Residue replacements in a minibinder against a bacterial ligase

The target was bacterial UDP-N-acetylmuramoylalanyl-D-glutamate--2,6-diaminopimelate ligase, possibly a single domain of it. The site spanned helices, strands and loops, with hydrophobic patches among charged residues.

Target sequence: MTELHKKSGKIPLRIDPKLHEALVEHADMEGRSLNNYLTKLLEEGLQPKTFEDRQFVGQVISGENFDLTSRLVKISGIYYRYLIDNATVANIAAQYVVIEANGNILTLRELK

Starting binder, 78 residues in three helices: SPPSEEEIQMMIFLAKVLFDKFLKVALSGKNLKLAKKGYEALFEWIERNDLDKKDPEVAKMYKNHKIIAESIKKLLAQ

Predicted structure:
Amino acid sequence: MTELHKKSGKIPLRIDPKLHEALVEHADMEGRSLNNYLTKLLEEGLQPKTFEDRQFVGQVISGENFDLTSRLVKISGIYYRYLIDNATVANIAAQYVVIEANGNILTLRELK
Amino acid sequence: SPPSEEEIQMMIFLAKVLFDKFLKVALSGKNLKLAKKGYEALFEWIERNDLDKKDPEVAKMYKNHKIIAESIKKLLAQ
């Protein structure tokens, strides 16, 4: 009896047809086949991420959490420095999405 | 047939990876129609498979997705 414990590298995955089409189009934009595109993304997803990046990227934060005098934003009781990539001043009436987190600095985008 | 636990975990991992990618495309500002299409398809797929109910990080993504989708739509109108 020959014992083989290899994974084939073939992973069956069923996704919605609309998502499949969107993935093909995204791959085409980068000049990649769908298989190459997904392989690249999965490999990138295996890279270590900071605790802050995992906690904050994609969160929507109310502008009410800004302290404009100190130029800090408060999230869950902790203050972070911030950069806003699409505005020069923080607007307390707006909402923001966290697009990047590096240490104690958040990069924010104002949702208009 | 329902997906196995291993398949669900792979779907959760893929959902997180695709969210990061689609958000970055939307933030580039260059391919907003493509970003909107990917973003909407992703969250429909997450919802159909209850991935937001199976993982706390996906639940966070799901909580905010409509607000982000509306922002992409407004940028397209510019």
């Amino acid at each position: 009896m020959t014992e083989l414990h290899k994974k084939s590298g073939k992973i069956p995955l069923r996704i919605d047809p609309k998502l499949h089409e969107a993935l093909v189009e995204h791959a085409d934009m980068e000049g990649r086949s769908l298989n190459n595109y997904l392989t690249k993304l999965l490999e990138e997803g295996l890279q270590p991420k900071t605790f802050e990046d995992r906690q904050f990227v994609g969160q929507v934060i109310s502008g009410e959490n800004f302290d404009l005098t100190s130029r800090l934003v408060k999230i869950s009781g902790i203050y972070y420095r911030y950069l806003i990539d699409n505005a020069t001043v923080a607007n307390i009436a707006a909402q923001y999405v966290v697009i990047e987190a590096n240490g104690n600095i958040l990069t924010l985008r104002e949702l208009k | 047939s329902p997906p196995s636990e291993e398949e669900i975990q792979m779907m959760i991992f893929l959902a997180k990876v695709l969210f990061d990618k689609f958000l970055k495309v939307a933030l580039s500002g260059k391919n907003l129609k493509l970003a909107k299409k990917g973003y909407e398809a992703l969250f429909e797929w997450i919802e159909r498979n209850d991935l937001d109910k199976k993982d706390p990080e996906v639940a966070k993504m799901y909580k905010n997705h409509k607000i982000i989708a509306e922002s992409i739509k407004k940028l397209l109108a510019q």

All structures and binding effects were computed predictions, not measurements. Each candidate was made from, and compared with, the best design so far, called the template. All replacements were in the binder.

Candidate 1 carried L14K/E57D/N64W. Binder Leu14 had packed against target Leu13, Glu57 against target Arg54, and Asn64 against target Gln59 and Val60. Predicted binding was severely impaired, and no reliable complex emerged. Charge beside a leucine or bulk at position 64 could have been responsible.

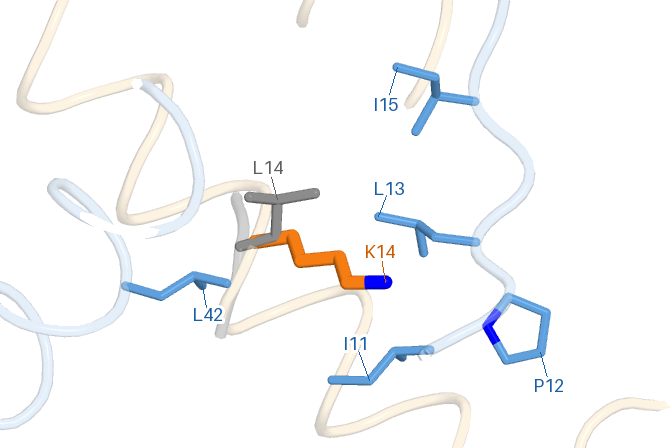
L14K laid onto the earlier pose near target Leu13, Ile15 and Leu42, with the old side chain gray, the new one orange and target residues blue. Only one of the repeated predictions is pictured each time, with dashes for its possible hydrogen bonds; the discussion ignores those that don't recur across predictions.

Candidate 2 carried F13I/E57F. Binder Phe13 had covered target Leu42, Gly45 and Leu46, while Glu57 met target Arg54. The replacements spared predicted affinity, and the template stayed. The smaller Ile13 kept only target Leu46, and Phe57 lay against target Gln55. Neither original side chain appeared essential.

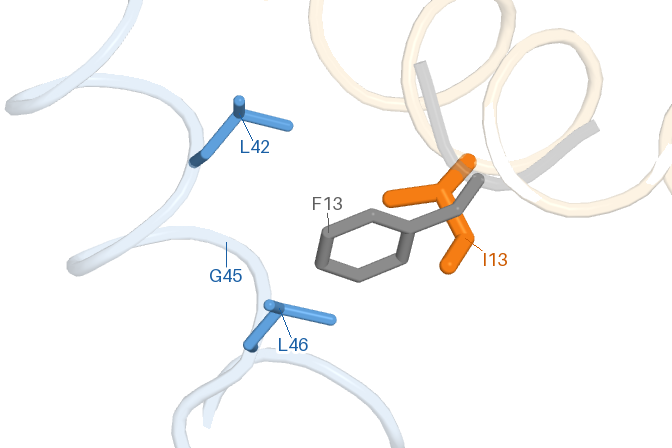
F13I beside target Leu42, Gly45 and Leu46.

Candidate 3 carried L14N/E57T, changing the residues that touched target Leu13 and Arg54, respectively. Swapping these in left a much weaker predicted binder, with no trustworthy pose. Since position 57 had just tolerated a drastic change, the likelier cause was a polar amide facing hydrophobic surface at position 14.

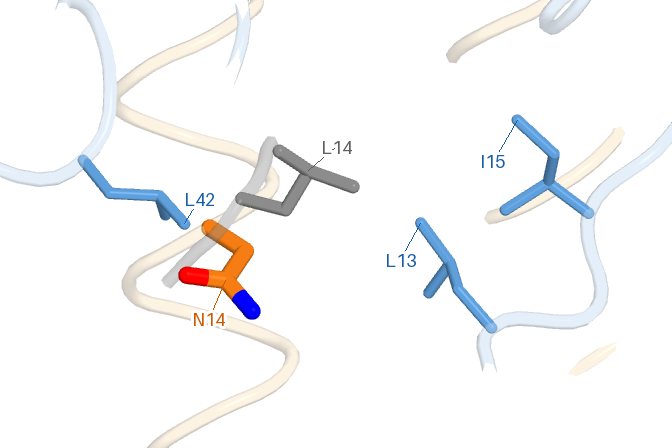
L14N beside target Leu13, Ile15 and Leu42.

Candidate 4 carried M10F/W45F/K74R. Binder Met10 had touched target Ile11, Trp45 had covered target Ile15, Asp16 and Leu19, and Lys74 had grazed target Lys112. Its predicted binding was probably indistinguishable from the template's. Phe10 moved onto target Leu13 and Leu42, and Arg74 hydrogen-bonded to the backbone of target Lys112. Phe45 kept the tryptophan's partners, suggesting that a smaller ring sufficed.

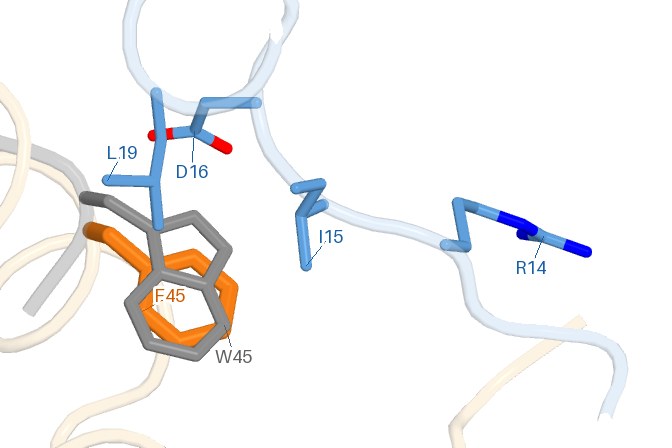
W45F beside target Arg14, Ile15, Asp16 and Leu19.

Candidate 5 carried V17L/F22W/I68L. Binder Val17 had contacted target Leu41, Phe22 target Leu19, Leu23 and His26, and Ile68 target Val60 and Val97. In a word, the prediction was neutral. Leu17 additionally reached target Leu42 and Gly45, Trp22 added hydrogen bonds to target His26 and Tyr37, and Leu68 shifted to target Leu111. Packing lost at binder Phe13, Leu18 and Phe19 may have offset these gains.

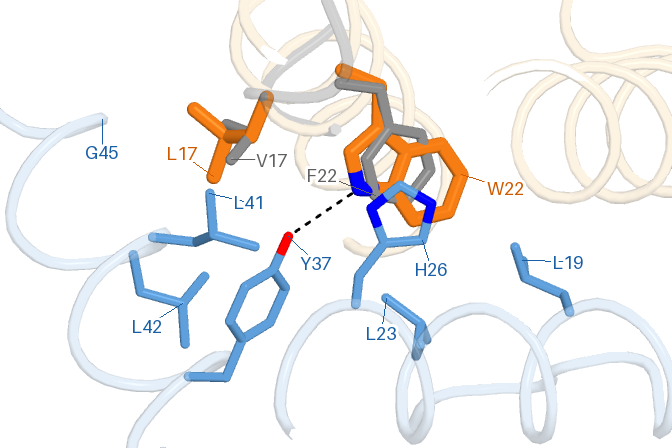
F22W and V17L near target Leu23, His26, Tyr37 and Leu41.

Candidate 6 carried L14M/L23W. Binder Leu14 had rested on target Leu13, while Leu23 only brushed target Val57, Gly58 and Val98. No change in binding was predicted. Met14 touched target Leu13 and Leu42, plausibly preserving the leucine's hydrophobic role. Trp23 spread over target Gly58, Val97 and Ile99 without evident benefit.

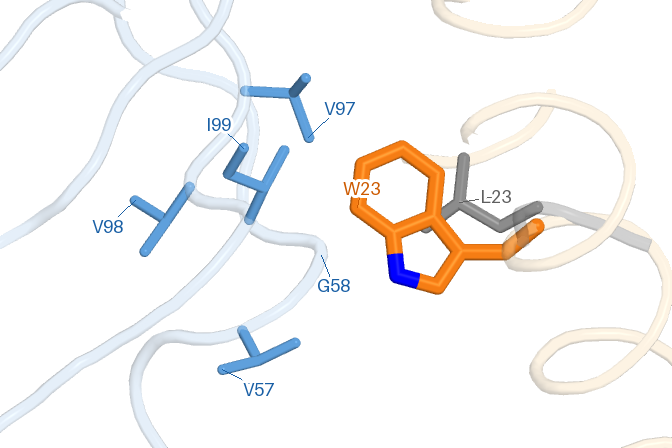
L23W beside target Gly58, Val97 and Ile99.

Candidate 7 carried D20E/E57N/I68M. Binder Asp20 had skimmed target Lys49 and Val57, Glu57 had met target Arg54, and Ile68 target Val60 and Val97. Modelled binding was essentially unchanged. The longer Glu20 formed a salt bridge with target Lys49, Met68 touched target Val97 and Leu111, and Asn57 made little contact. Losses elsewhere may have cancelled the new bridge.

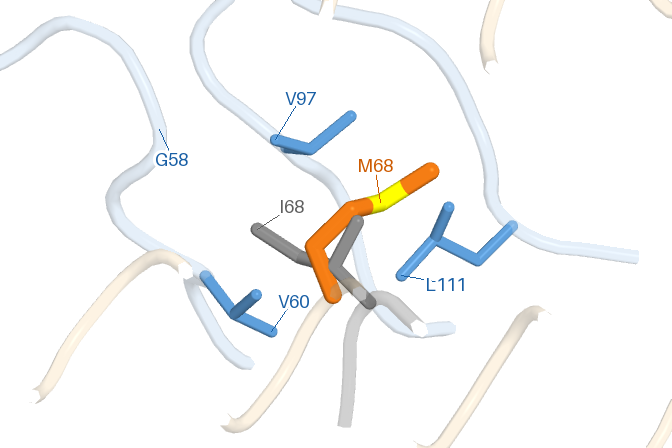
I68M among target Val60, Val97 and Leu111.

Candidate 8 carried K21F/L27D/W45A. Binder Lys21 had paired with target Glu30 and lain against target Tyr37 and Leu41. Leu27 had packed against target Arg109, also bonding to it through the backbone, and Trp45 had covered target Ile15, Asp16 and Leu19. These replacements badly compromised predicted affinity, leaving no dependable pose. Removing a salt bridge, adding an acid and deleting a large ring were all plausible causes.

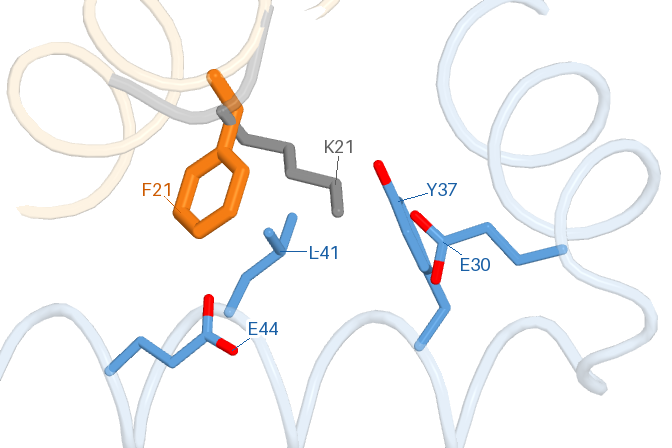
K21F near target Glu30, Tyr37 and Leu41.

Candidate 9 carried I68T/S71G. Binder Ile68 had touched target Val60 and Val97, and Ser71 target Leu111. The swap left an equally good predicted binder. Thr68 hydrogen-bonded to the backbone of target Gly58, Gly71 made no lasting contact, and binder Asp20 gained a salt bridge with target Arg54. Polar contacts apparently could stand in for packing here.

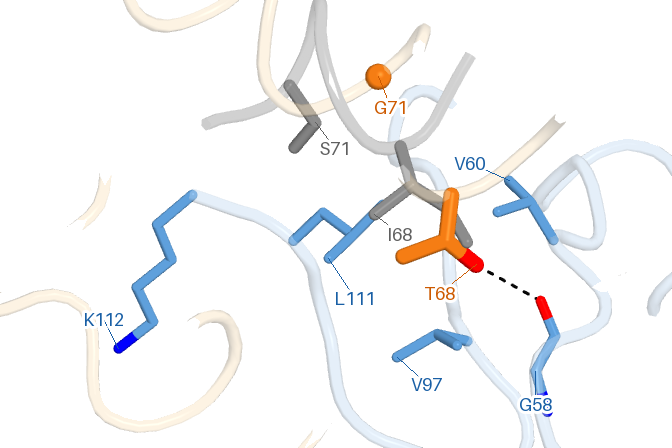
I68T and S71G near target Gly58, Val60, Val97 and Leu111.

Candidate 10 carried L14V/N64F/I68Y. The old residues had touched, in order, target Leu13, Gln59 and Val60, and Val60 and Val97. Predicted binding was probably no different from the template's. Val14 retained target Leu13, Phe64 moved to target Val57, and Tyr68 lay on target Gly58 and Val97. The strand surface seemed to accept aromatic rings without rewarding them.

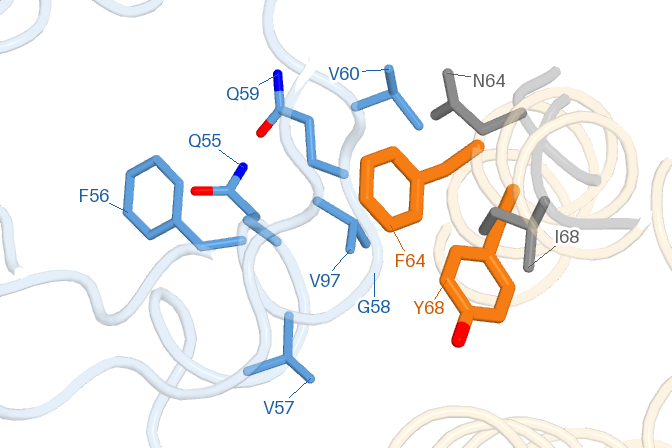
I68Y and N64F near target Val57, Gly58, Val60 and Val97.

Candidate 11 carried L14K/K21Y/S71A. Binder Leu14 had contacted target Leu13, Lys21 target Glu30, Tyr37 and Leu41, and Ser71 target Leu111. The prediction was far worse. Lys14 lay against target Leu13 and Leu42, and Ala71 kept target Leu111. Tyr21 kept its packing, added target His26 and hydrogen-bonded to target Glu30 and Tyr37, but could not form the salt bridge. That loss, or charge among leucines, probably outweighed the added contacts.

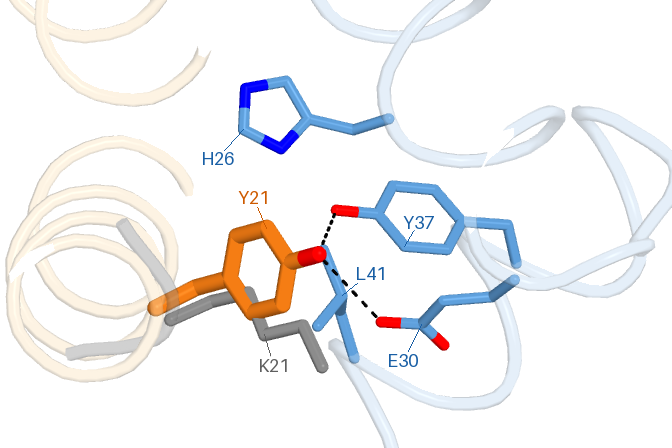
K21Y among target His26, Glu30, Tyr37 and Leu41.

Candidate 12 carried M11G/K37R. Binder Met11 had no stable contact, while Lys37 had formed salt bridges with target Glu21 and Glu25. The computed result was no change in binding. Gly11 grazed target Leu13, and Arg37 kept the bridge to target Glu25, suggesting that either basic residue served.

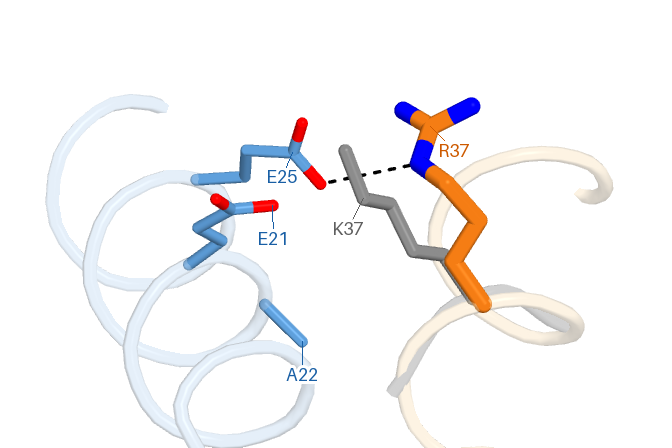
K37R beside target Glu21, Ala22 and Glu25.

Candidate 13 carried F22M/I68K. Binder Phe22 had covered target Leu19, Leu23 and His26, and Ile68 target Val60 and Val97. Predicted binding stayed about level. Met22 kept only target His26, while Lys68 hydrogen-bonded to the backbone of target Arg54 and Val57. Exposed backbone there probably gave the charged amine suitable partners.

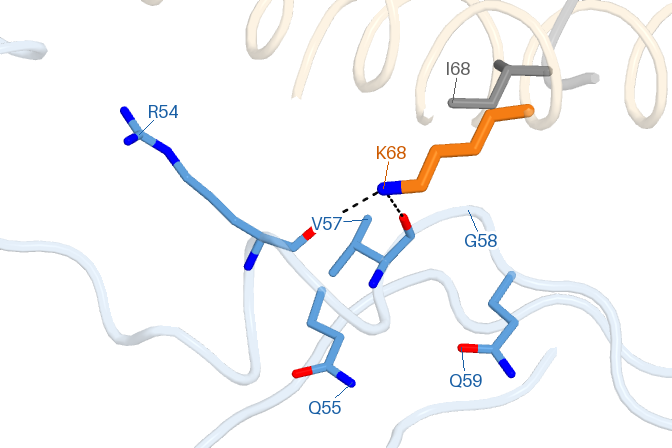
I68K near target Arg54, Val57 and Gly58, with the old binder laid onto the new pose.

Candidate 14 carried L14E/L27D/S71H, at residues that had touched target Leu13, Arg109 and Leu111, respectively. The replacements sharply reduced predicted affinity, and no credible complex formed. Charge at position 14 was again suspect. Asp27 had now appeared in two severe losses despite the nearby target arginine, though never alone.

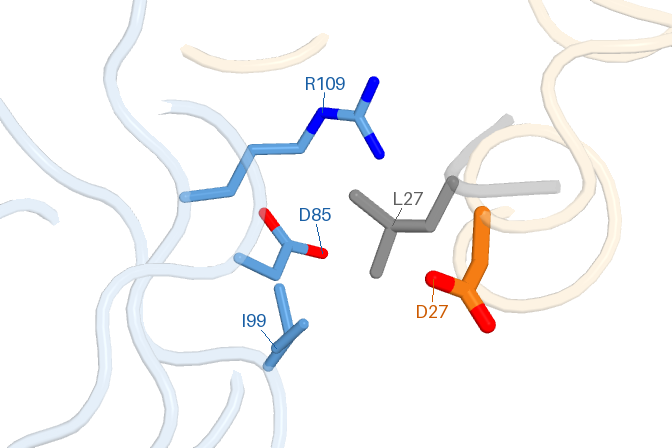
L27D laid onto the earlier pose near target Asp85, Ile99 and Arg109.

Candidate 15 carried L27A/A41S/E57Q. Binder Leu27 had engaged target Arg109, Ala41 target Lys18 and Leu19, and Glu57 target Arg54. The swap gave a stronger predicted binder, which became the template. Ala27 kept its packing and backbone bond with target Arg109 and added target Ile99, while Ser41 and Gln57 kept their predecessors' partners. A smaller residue may have seated position 27 better, but no replacement was tested separately.

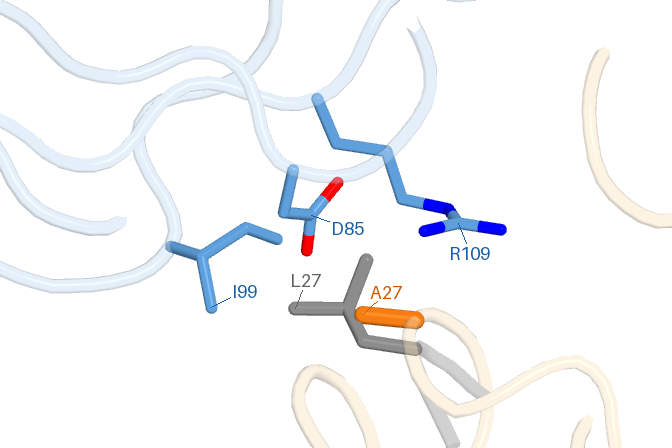
L27A beside target Asp85, Ile99 and Arg109.

Candidate 16 carried L18V/K21M/L34I. Binder Leu18 had touched target Leu19 and Leu23, Lys21 target Glu30, Tyr37 and Leu41, and Leu34 target Glu25, His26 and Met29. It was predicted to bind much more loosely than the new template. Val18 lost target Leu19, and Ile34 lost target Glu25. Met21 packed more widely but gave up the bridge to target Glu30, again suggesting that packing could not replace that charge pair.

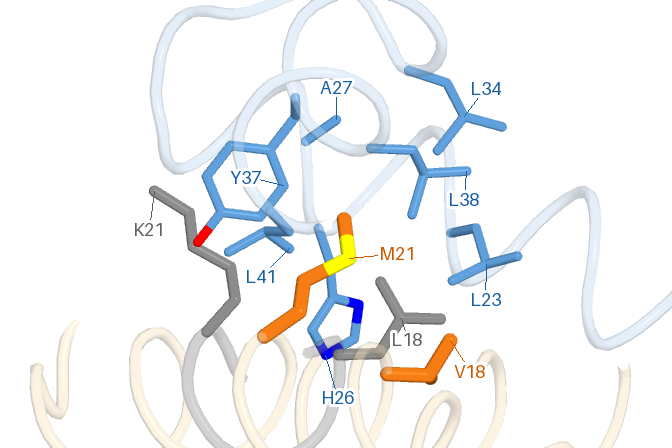
K21M and L18V near target Leu23, His26, Tyr37 and Leu41.

Candidate 17 carried G38I/Q57E. Binder Gly38 had only skirted target Leu19, Ala22 and His26, and Gln57 had rested on target Arg54. In a word, the prediction was better, and this became the template. Ile38 packed against target Ala22 and Leu23, while the restored Glu57 made no persistent contact. The binder's N-terminal end also gained contacts with target Pro12 and Arg14. Filling the space beside the glycine was the likeliest benefit, although G38I was not isolated.

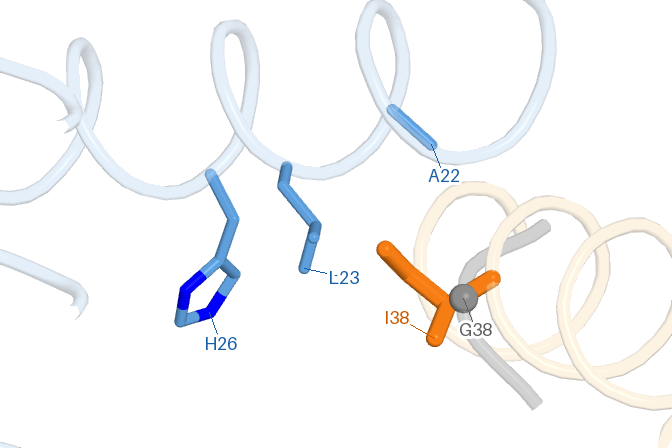
G38I beside target Ala22, Leu23 and His26.

Candidate 18 carried L14A/G29L/S41K. Binder Leu14 had packed against target Leu13, Gly29 had brushed target Arg109, and Ser41 had touched target Lys18 and Leu19. The prediction was a far worse binder, without a reliable pose. Alanine may have been too small, leucine may have strained the loop, or the new lysine may have repelled target Lys18.

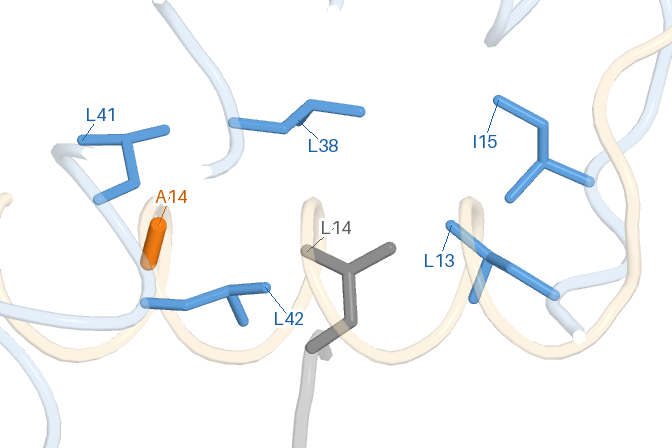
L14A laid onto the earlier pose near target Leu13, Ile15, Leu41 and Leu42.

Candidate 17 was the best overall, differing from the start by L27A/G38I/A41S, with a confidently modelled interface and better predicted binding.

Final sequence: SPPSEEEIQMMIFLAKVLFDKFLKVAASGKNLKLAKKIYESLFEWIERNDLDKKDPEVAKMYKNHKIIAESIKKLLAQ

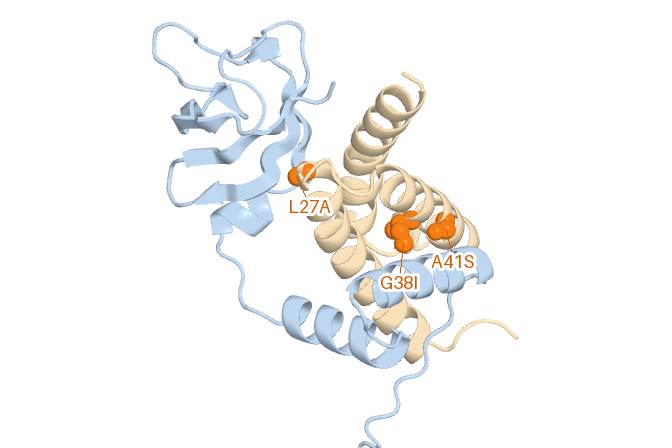
The final complex, with the target pale blue, the binder pale orange and side chains differing from the start as orange spheres.

The predictions favored hydrophobic packing from the binder's first two helices, bordered by matched charges. At binder position 14, leucine, methionine or valine suited target Leu13, whereas every candidate with a polar, charged or tiny residue there fared much worse. So did every candidate lacking binder Lys21, the partner of target Glu30. The best design had Ile38 against target Ala22 and Leu23, and small residues at positions 27 and 41. It kept an aromatic ring at 45 over target Ile15 and Leu19, and a basic residue at 37 facing target Glu25. Binder positions 22, 57 and 68 accepted varied side chains. Aspartate at 27 and lysine at 41 looked best avoided, although these inferences all came from combined replacements.